The target is thioredoxin from Cytophagales.

Target sequence: MPSEKNEGTSEVPAGMSQDEFQKLIASTQPVLIDFFAPWCAPCKQMAPTLEKLTKEYAGKATIKTINYDDNKALARSLQVDEIPVFLLYKNGMLLWRGMGLMPEKEFREVIDGAL

Starting nanobody, numbered sequentially rather than by an antibody scheme: QVQLVESGGGLVQAGGSLRLSCGASGTTLFISRVGWYRQASGKQRELVASIIVGRRTKYADSVKGRFTISRDNAKNTVYLQMNSLKPEDTAVYYCKAYMFSGVQQETYWGQGTQVTVSS

Predicted complex (target, then binder):
């Protein structure tokens, strides 16, 4: 039997694995993590803003929306107890954490500051 | 050990200017937020100015229009430009930095730098 970690497990965890997350945040460009769920009204209110920023920052920063309900283990490890929560990473380091309804201007300021 | 290093303090005549710097040594952690505080002799330490990674700033009323906080994220360094200095600005100035170690927010204080404004 192959190693448990890498035995080609076909079961899909309820979201992104720790290894996948670590690879994402290791980027030399900023990565904004957005914890979202369909039942979260402020999350839905912000979705158009995050979509706009994703397009605008293409090639310079990554905005990654993560479904909270499908990623409970990851959320727990990141101390995300409620949503929306935003985590800005670069080179594997957390640079900024935001919570709740956020103005577009604040996202721009923090992403631009990390470029 | 993480050390915050303030520099740029000194003696200056009223109406003059100084530029304070705050940088971290002993770490590669990014300064997420920094505040400049000051403590005059016999008084409580007070917030003077703060800035986050996104460059949003906040100032005490007593320094608005005279002091400017800024940051250079590539150098992981924060500055306080102090213009039109008054004798009441005389104090020890401290930087306080917030950094994330993993997901835990940690805070560090500098040793302080003396600013003396003579009339």

All structures and binding outcomes here are computed predictions, not measurements.

Round 1 changes the binder's T to N at position 28, F to P at position 30 and V to G at position 34, and the variant outperforms the starting design in silico. Within CDR1, F30 rests against target L95, whereas P30 reaches both M93 and L95. Binder position 28 grazes target M93 either way, and position 34 has no lasting contact. Proline's compact ring may suit this nonpolar patch while stiffening the loop, although its contribution is not isolated. All three substitutions carry forward as the incumbent.

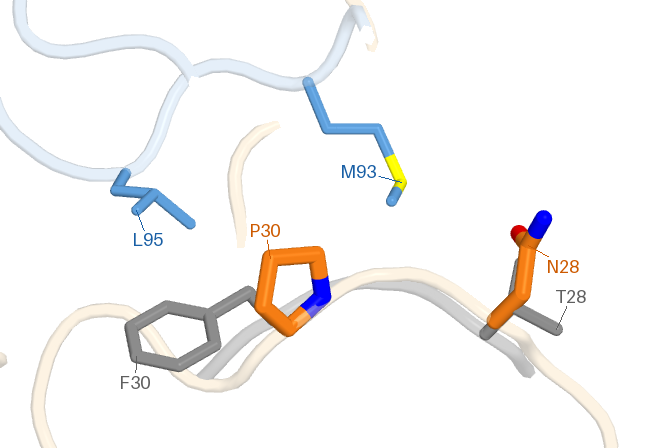
F to P at position 30 and T to N at position 28 beside target M93 and L95, with old side chains gray, new ones orange and target residues blue. Throughout, dashed lines are the polar contacts of just the one model drawn; only those that persist from model to model count as bonds in the text.

Round 2 tries L to V at position 29, F to Q at position 100 and G to S at position 102, a set the calculation strongly disfavors. In the incumbent, L29 lies against target M93, while in CDR3, F100 covers target L94 and L95 and G102 skims L94. The variant has no reliable placement. Putting a polar amide where an aromatic ring covers leucines is a plausible cause.

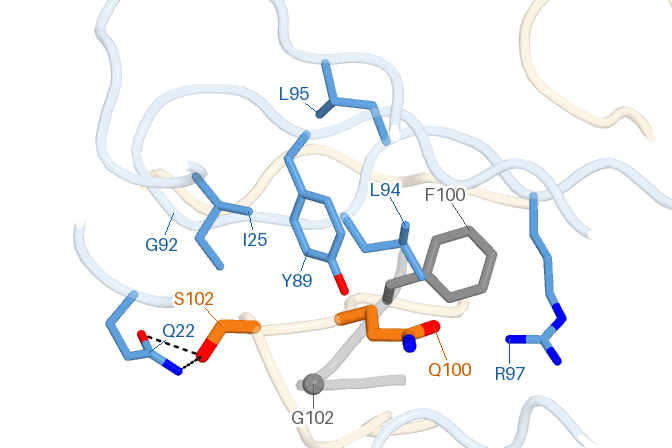
F to Q at position 100 and G to S at position 102, with target residues including Y89, L94, L95 and R97.

Round 3 brings N to W at position 28, P to L at position 30 and V to M at position 53. It underperforms the incumbent by a wide margin. Beforehand, binder P30 meets target M93 and L95, N28 brushes M93, and V53 in CDR2 sits against target W96 and V110. Afterward, the binding geometry is uncertain. Each replacement is larger, so crowding is possible.

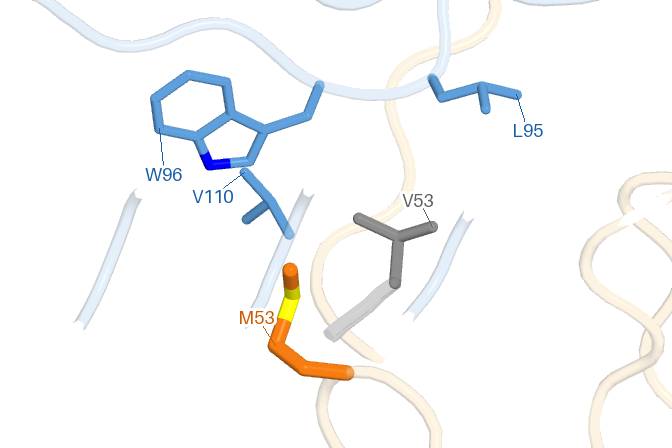
V to M at position 53, near target L95, W96 and V110.

Round 4 makes one substitution, Y to E at position 98, and the calculation favors it. Neither residue at this CDR3 position holds a contact with the target. Elsewhere, binder R56 regains a salt bridge to target E109 that the starting design also has. The benefit therefore seems indirect, perhaps through how the loops settle. E98 joins the incumbent.

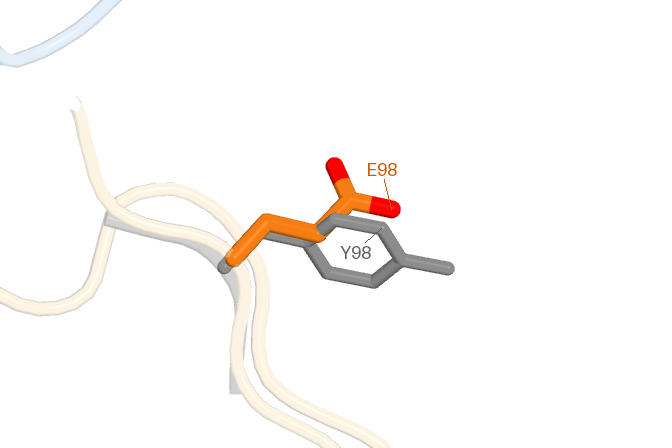
Y to E at position 98, with no target residue near enough to draw.

Round 5 combines V to L at position 53, S to D at position 101 and Q to T at position 104, and heavily underperforms in silico. The incumbent's V53 touches target L95 and W96, while its S101 and Q104 have no persistent partners. No dependable complex emerges for the variant. A new negative charge beside binder F100 could disturb that nonpolar contact, but this round cannot separate the substitutions.

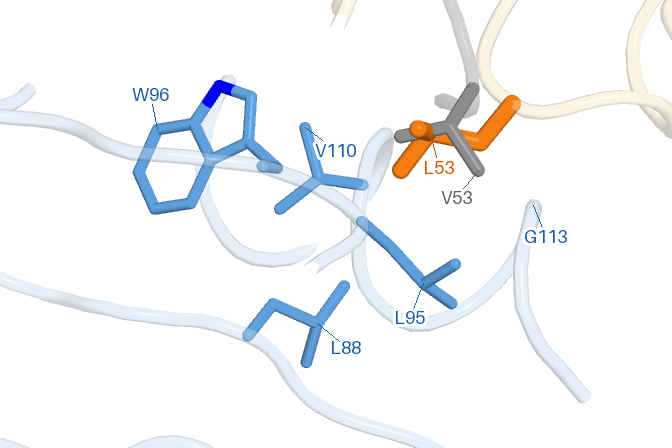
V to L at position 53, among target L88, L95, W96, V110 and G113.

Round 6 introduces N to L at position 28, V to Q at position 53 and V to I at position 103. The calculation sharply disfavors the result. Before the change, binder N28 grazes target M93, V53 contacts L95 and W96, and V103 in CDR3 leans on target L78 and Q79. The variant cannot be placed with confidence. Glutamine may be too polar for its site, or isoleucine too bulky for its own.

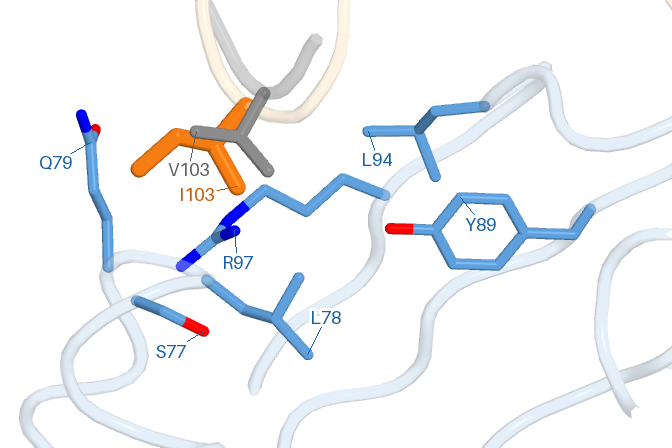
V to I at position 103, overlaid on the earlier pose near target L78, Q79 and L94.

In round 7, R to K at position 56, F to Q at position 100 and G to F at position 102 together underperform badly. The incumbent's R56 forms salt bridges with target E106 and E109, its F100 spans target L94, L95 and W96, and its G102 just reaches L94. No credible pose remains. Lysine keeps the charge but lacks arginine's broad hydrogen-bonding group, and a ring at position 102 evidently does not rescue a design missing the one at 100.

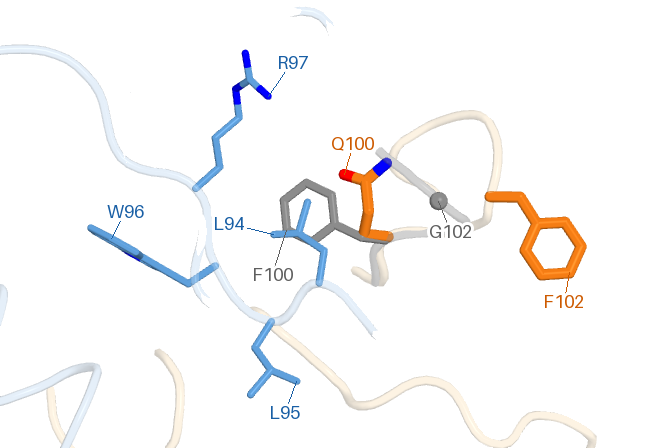
F to Q at position 100 and G to F at position 102, overlaid on the earlier pose by target L94, L95, W96 and R97.

Round 8 changes I to L at position 52, R to L at position 55 and V to F at position 103, and is strongly disfavored. Binder I52 and R55 make only glancing contact, with target V110 and G113 respectively, while binder V103 sits against target L78 and Q79. With the variant's placement unresolved, one guess is that phenylalanine overfills the space valine occupies.

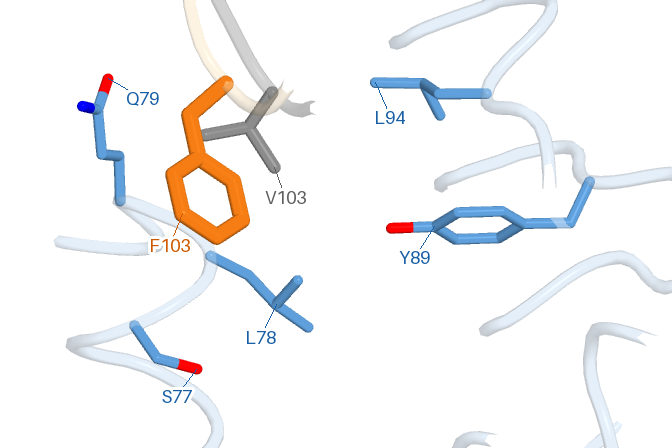
V to F at position 103, with target S77, L78, Q79, Y89 and L94.

Round 9 tests P to N at position 30, which greatly underperforms the incumbent in silico. Proline contacts target M93 and L95, but asparagine keeps only L95. Because the substitution stands alone, the loss belongs to this position. A more flexible, polar residue probably gives up both nonpolar contact with the methionine and the loop shape that proline imposes.

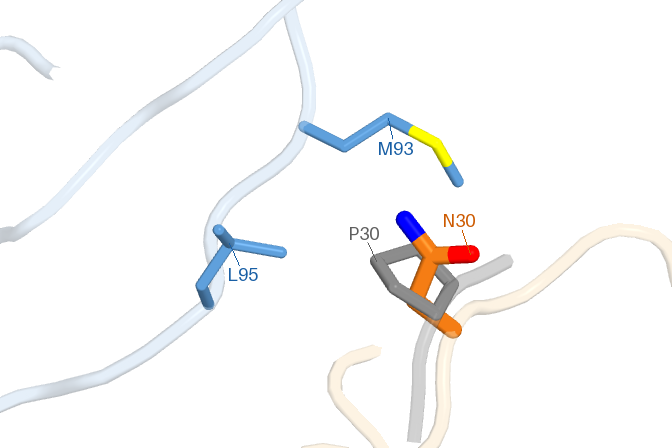
P to N at position 30, beside target M93 and L95.

Round 10 combines I to T at position 52, V to L at position 53 and Q to T at position 104, and outperforms the incumbent. Binder position 52 gives up its light touch on target V110. Where V53 meets target L95 and W96, the longer L53 meets L95, V110 and G113, linking strand and helix. Binder T104 now brushes target Q79. Round 5 shares the substitutions at 53 and 104, so the contrast suggests that D101 is harmful there, that T52 is helpful here, or both. All three substitutions are kept.

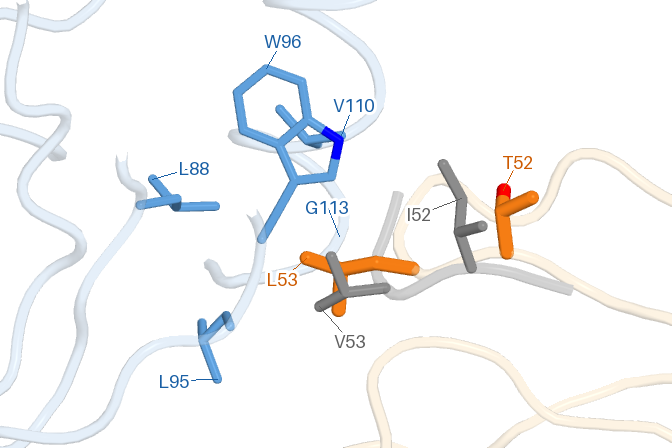
V to L at position 53 and I to T at position 52, among target L88, L95, W96, V110 and G113.

Round 11 pairs R to G at position 56 with F to D at position 100, and the calculation disfavors it by a large margin. The incumbent's R56 bridges to target E109, although it also lies near the like-charged target K105. Its F100 stretches across target L94 through R97. The variant finds no convincing pose, plausibly because it removes the salt bridge and puts a carboxylate on a largely nonpolar surface.

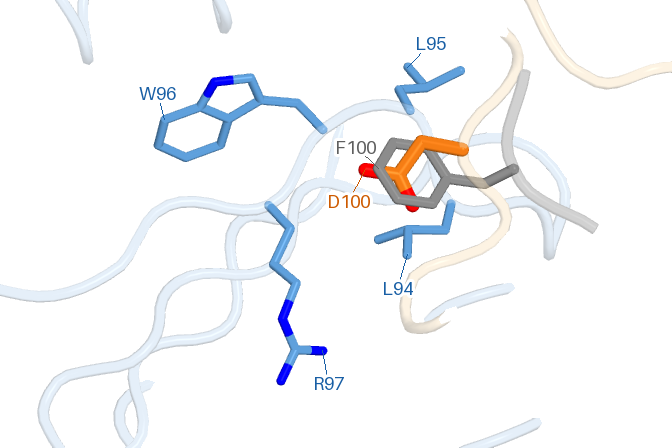
F to D at position 100, overlaid on the earlier pose by target L94, L95, W96 and R97.

Round 12 changes only R to Y at position 56 and underperforms severely. Tyrosine cannot reproduce arginine's salt bridge with target E109, and the modelled complex becomes uncertain. Any relief from repulsion by target K105 is apparently too small to compensate, which suggests that the charge pairing helps position CDR2.

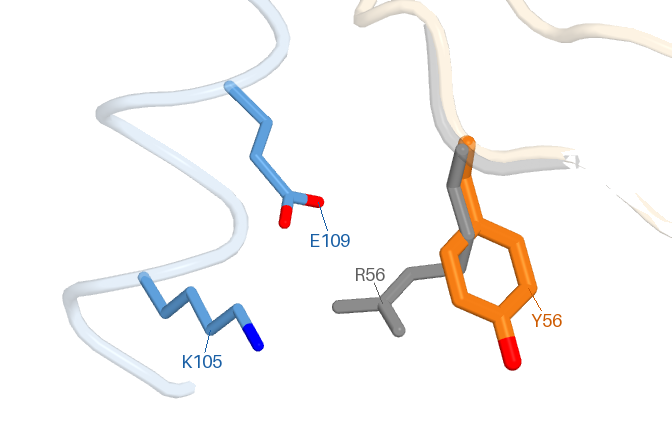
R to Y at position 56, overlaid on the earlier pose near target K105 and E109.

Round 13 pairs R to D at position 33 with Q to L at position 105, and the calculation favors it. Neither binder position, in CDR1 and CDR3 respectively, steadily touches the target before or after, so the contacts do not explain the gain. Both substitutions enter the incumbent.

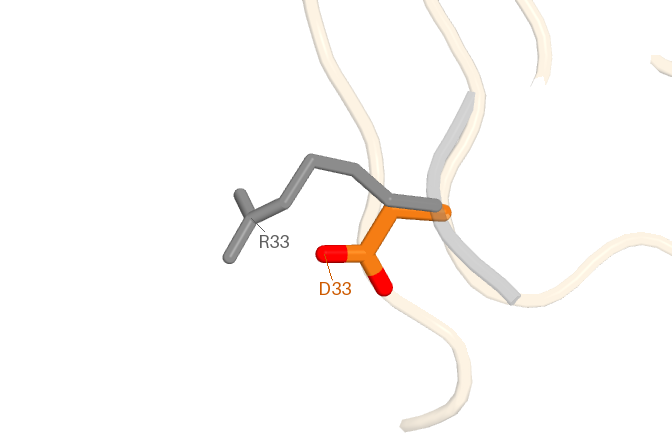
R to D at position 33, with no target residue within drawing range.

Round 14 tries P to Y at position 30, L to V at position 53 and L to E at position 105. It falls far short of the incumbent in silico. Y30 retains proline's contacts with target M93 and L95, adds target K90 and hydrogen-bonds to target N91. Binder position 53 trades target L95 for V110, and binder position 105 stays out of contact. A wider reach at position 30 thus does not guarantee a better design; lost loop rigidity or either companion substitution may outweigh it.

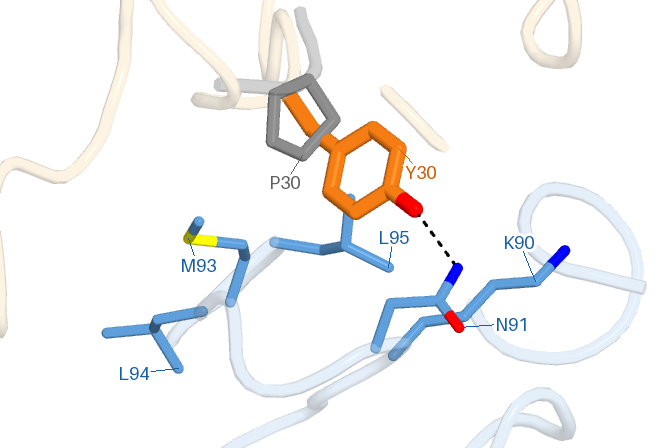
P to Y at position 30, with target K90, N91, M93, L94 and L95.

Round 15 brings G to R at position 54, R to T at position 55 and F to V at position 100, and is heavily disfavored. In the incumbent, G54 skims target E109 and R55 skims target D112 and G113, while F100 covers target L94 through R97. The variant has no trustworthy placement. Valine is nonpolar but may be too short to replace the ring, though the CDR2 changes could also contribute.

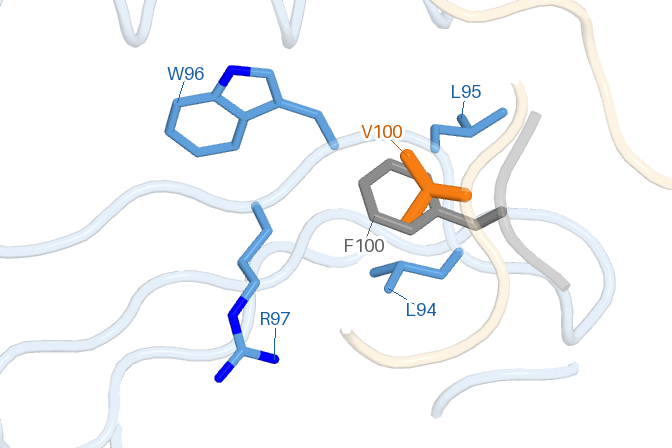
F to V at position 100, overlaid on the earlier pose by target L94, L95, W96 and R97.

Round 16, L to R at position 53, underperforms by a wide margin. Leucine rests on target L95, and with arginine no settled binding mode is predicted. The likely difficulty is fitting a long, charged side chain into nonpolar surroundings.

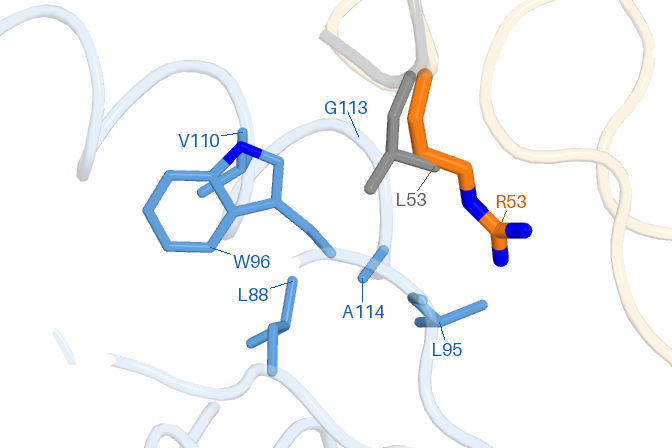
L to R at position 53, overlaid on the earlier pose among target L88, L95, W96, V110 and G113.

Round 17 makes L to I at position 53, R to T at position 55 and F to R at position 100, which the calculation strongly disfavors. The incumbent's L53 and F100 both bear on target L95, and its R55 lightly meets target D112 and G113. The new contacts cannot be assigned reliably. Arginine at 100 may cover the strand poorly and be repelled by target R97, but its effect is not isolated.

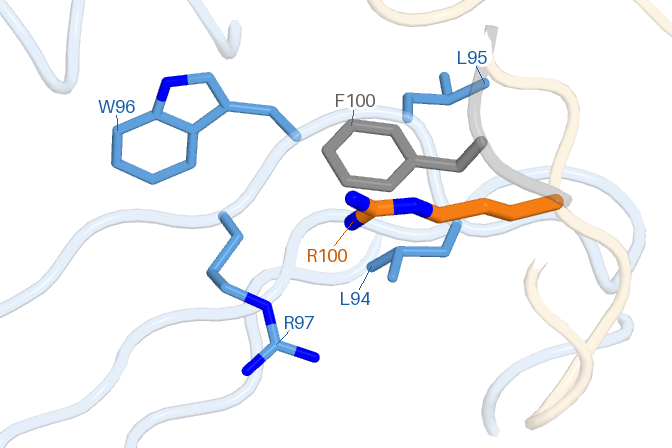
F to R at position 100, beside target L94, L95, W96 and R97.

Round 18 tests S to W at position 32 and greatly underperforms in silico. This CDR1 serine hydrogen-bonds to the backbone of target L95, and the tryptophan variant lacks a well-defined pose. So close to the target strand, a large indole probably both disrupts the bond and obstructs the approach.

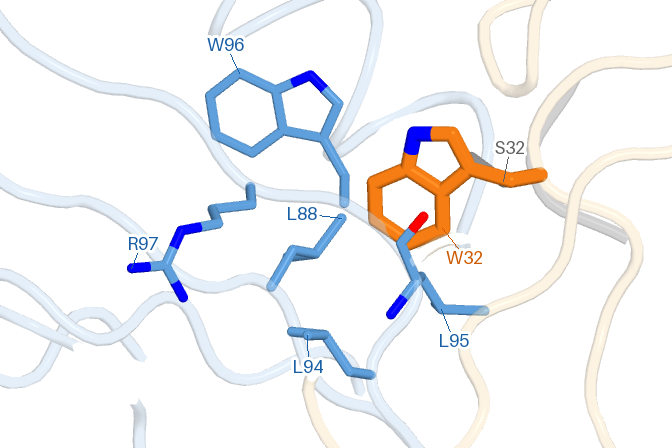
S to W at position 32, overlaid on the earlier pose near target L94, L95, W96 and R97.

Round 19 changes S to F at position 32, L to V at position 53 and G to N at position 54, and is sharply disfavored. The substitutions affect the binder's hydrogen bond to target L95, its nonpolar contact with that residue and its faint contact with target E109, respectively. No reliable complex results. As in round 18, a bulky ring at position 32 may be enough to explain the loss.

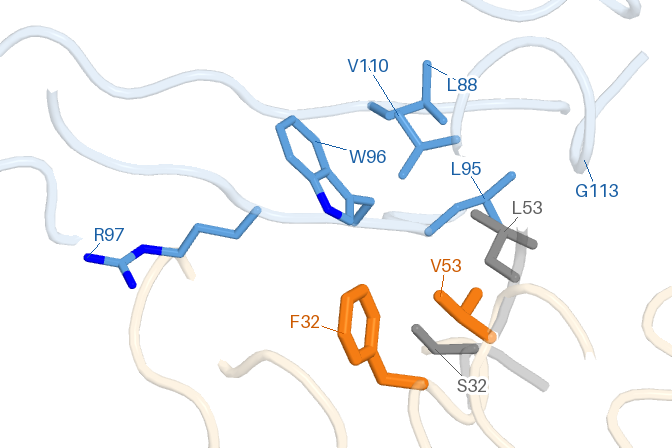
L to V at position 53 and S to F at position 32, with target residues including L95, W96, V110 and G113.

The best design is the incumbent from round 13, which far outperforms the start in silico and has a confidently predicted interface. It carries N28, P30, D33, G34, T52, L53, E98, T104 and L105.

Final sequence: QVQLVESGGGLVQAGGSLRLSCGASGTNLPISDGGWYRQASGKQRELVASITLGRRTKYADSVKGRFTISRDNAKNTVYLQMNSLKPEDTAVYYCKAEMFSGVTLETYWGQGTQVTVSS

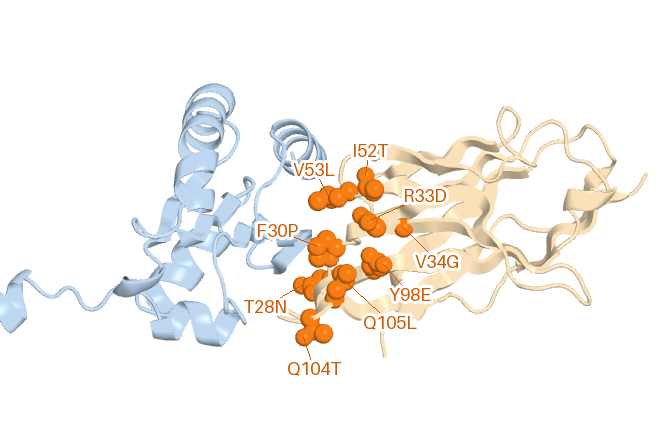
The whole final complex, with the target pale blue, the binder pale orange and side chains that differ from the start as orange spheres.

The predictions favor a binder that covers the target strand from M93 to R97, centered on L95. Single substitutions give the clearest support for compact, rigid proline at binder position 30, small hydrogen-bonding serine at 32, a nonpolar residue such as leucine at 53, and arginine at 56 paired with target E109. Aromatic F100 along the strand and modestly sized V103 against target L78, Q79 and L94 also appear worth keeping, although they are only ever replaced alongside other residues. Framework N73 adds a hydrogen bond to the backbone of target G113, and its importance is untested. Positions without direct contact can help too, as binder E98 and the D33 and L105 pair show. The calculations argue against bulk at 32, charge at 53, giving up the proline at 30 or the salt bridge at 56, and, less directly, small or polar replacements for the ring at 100.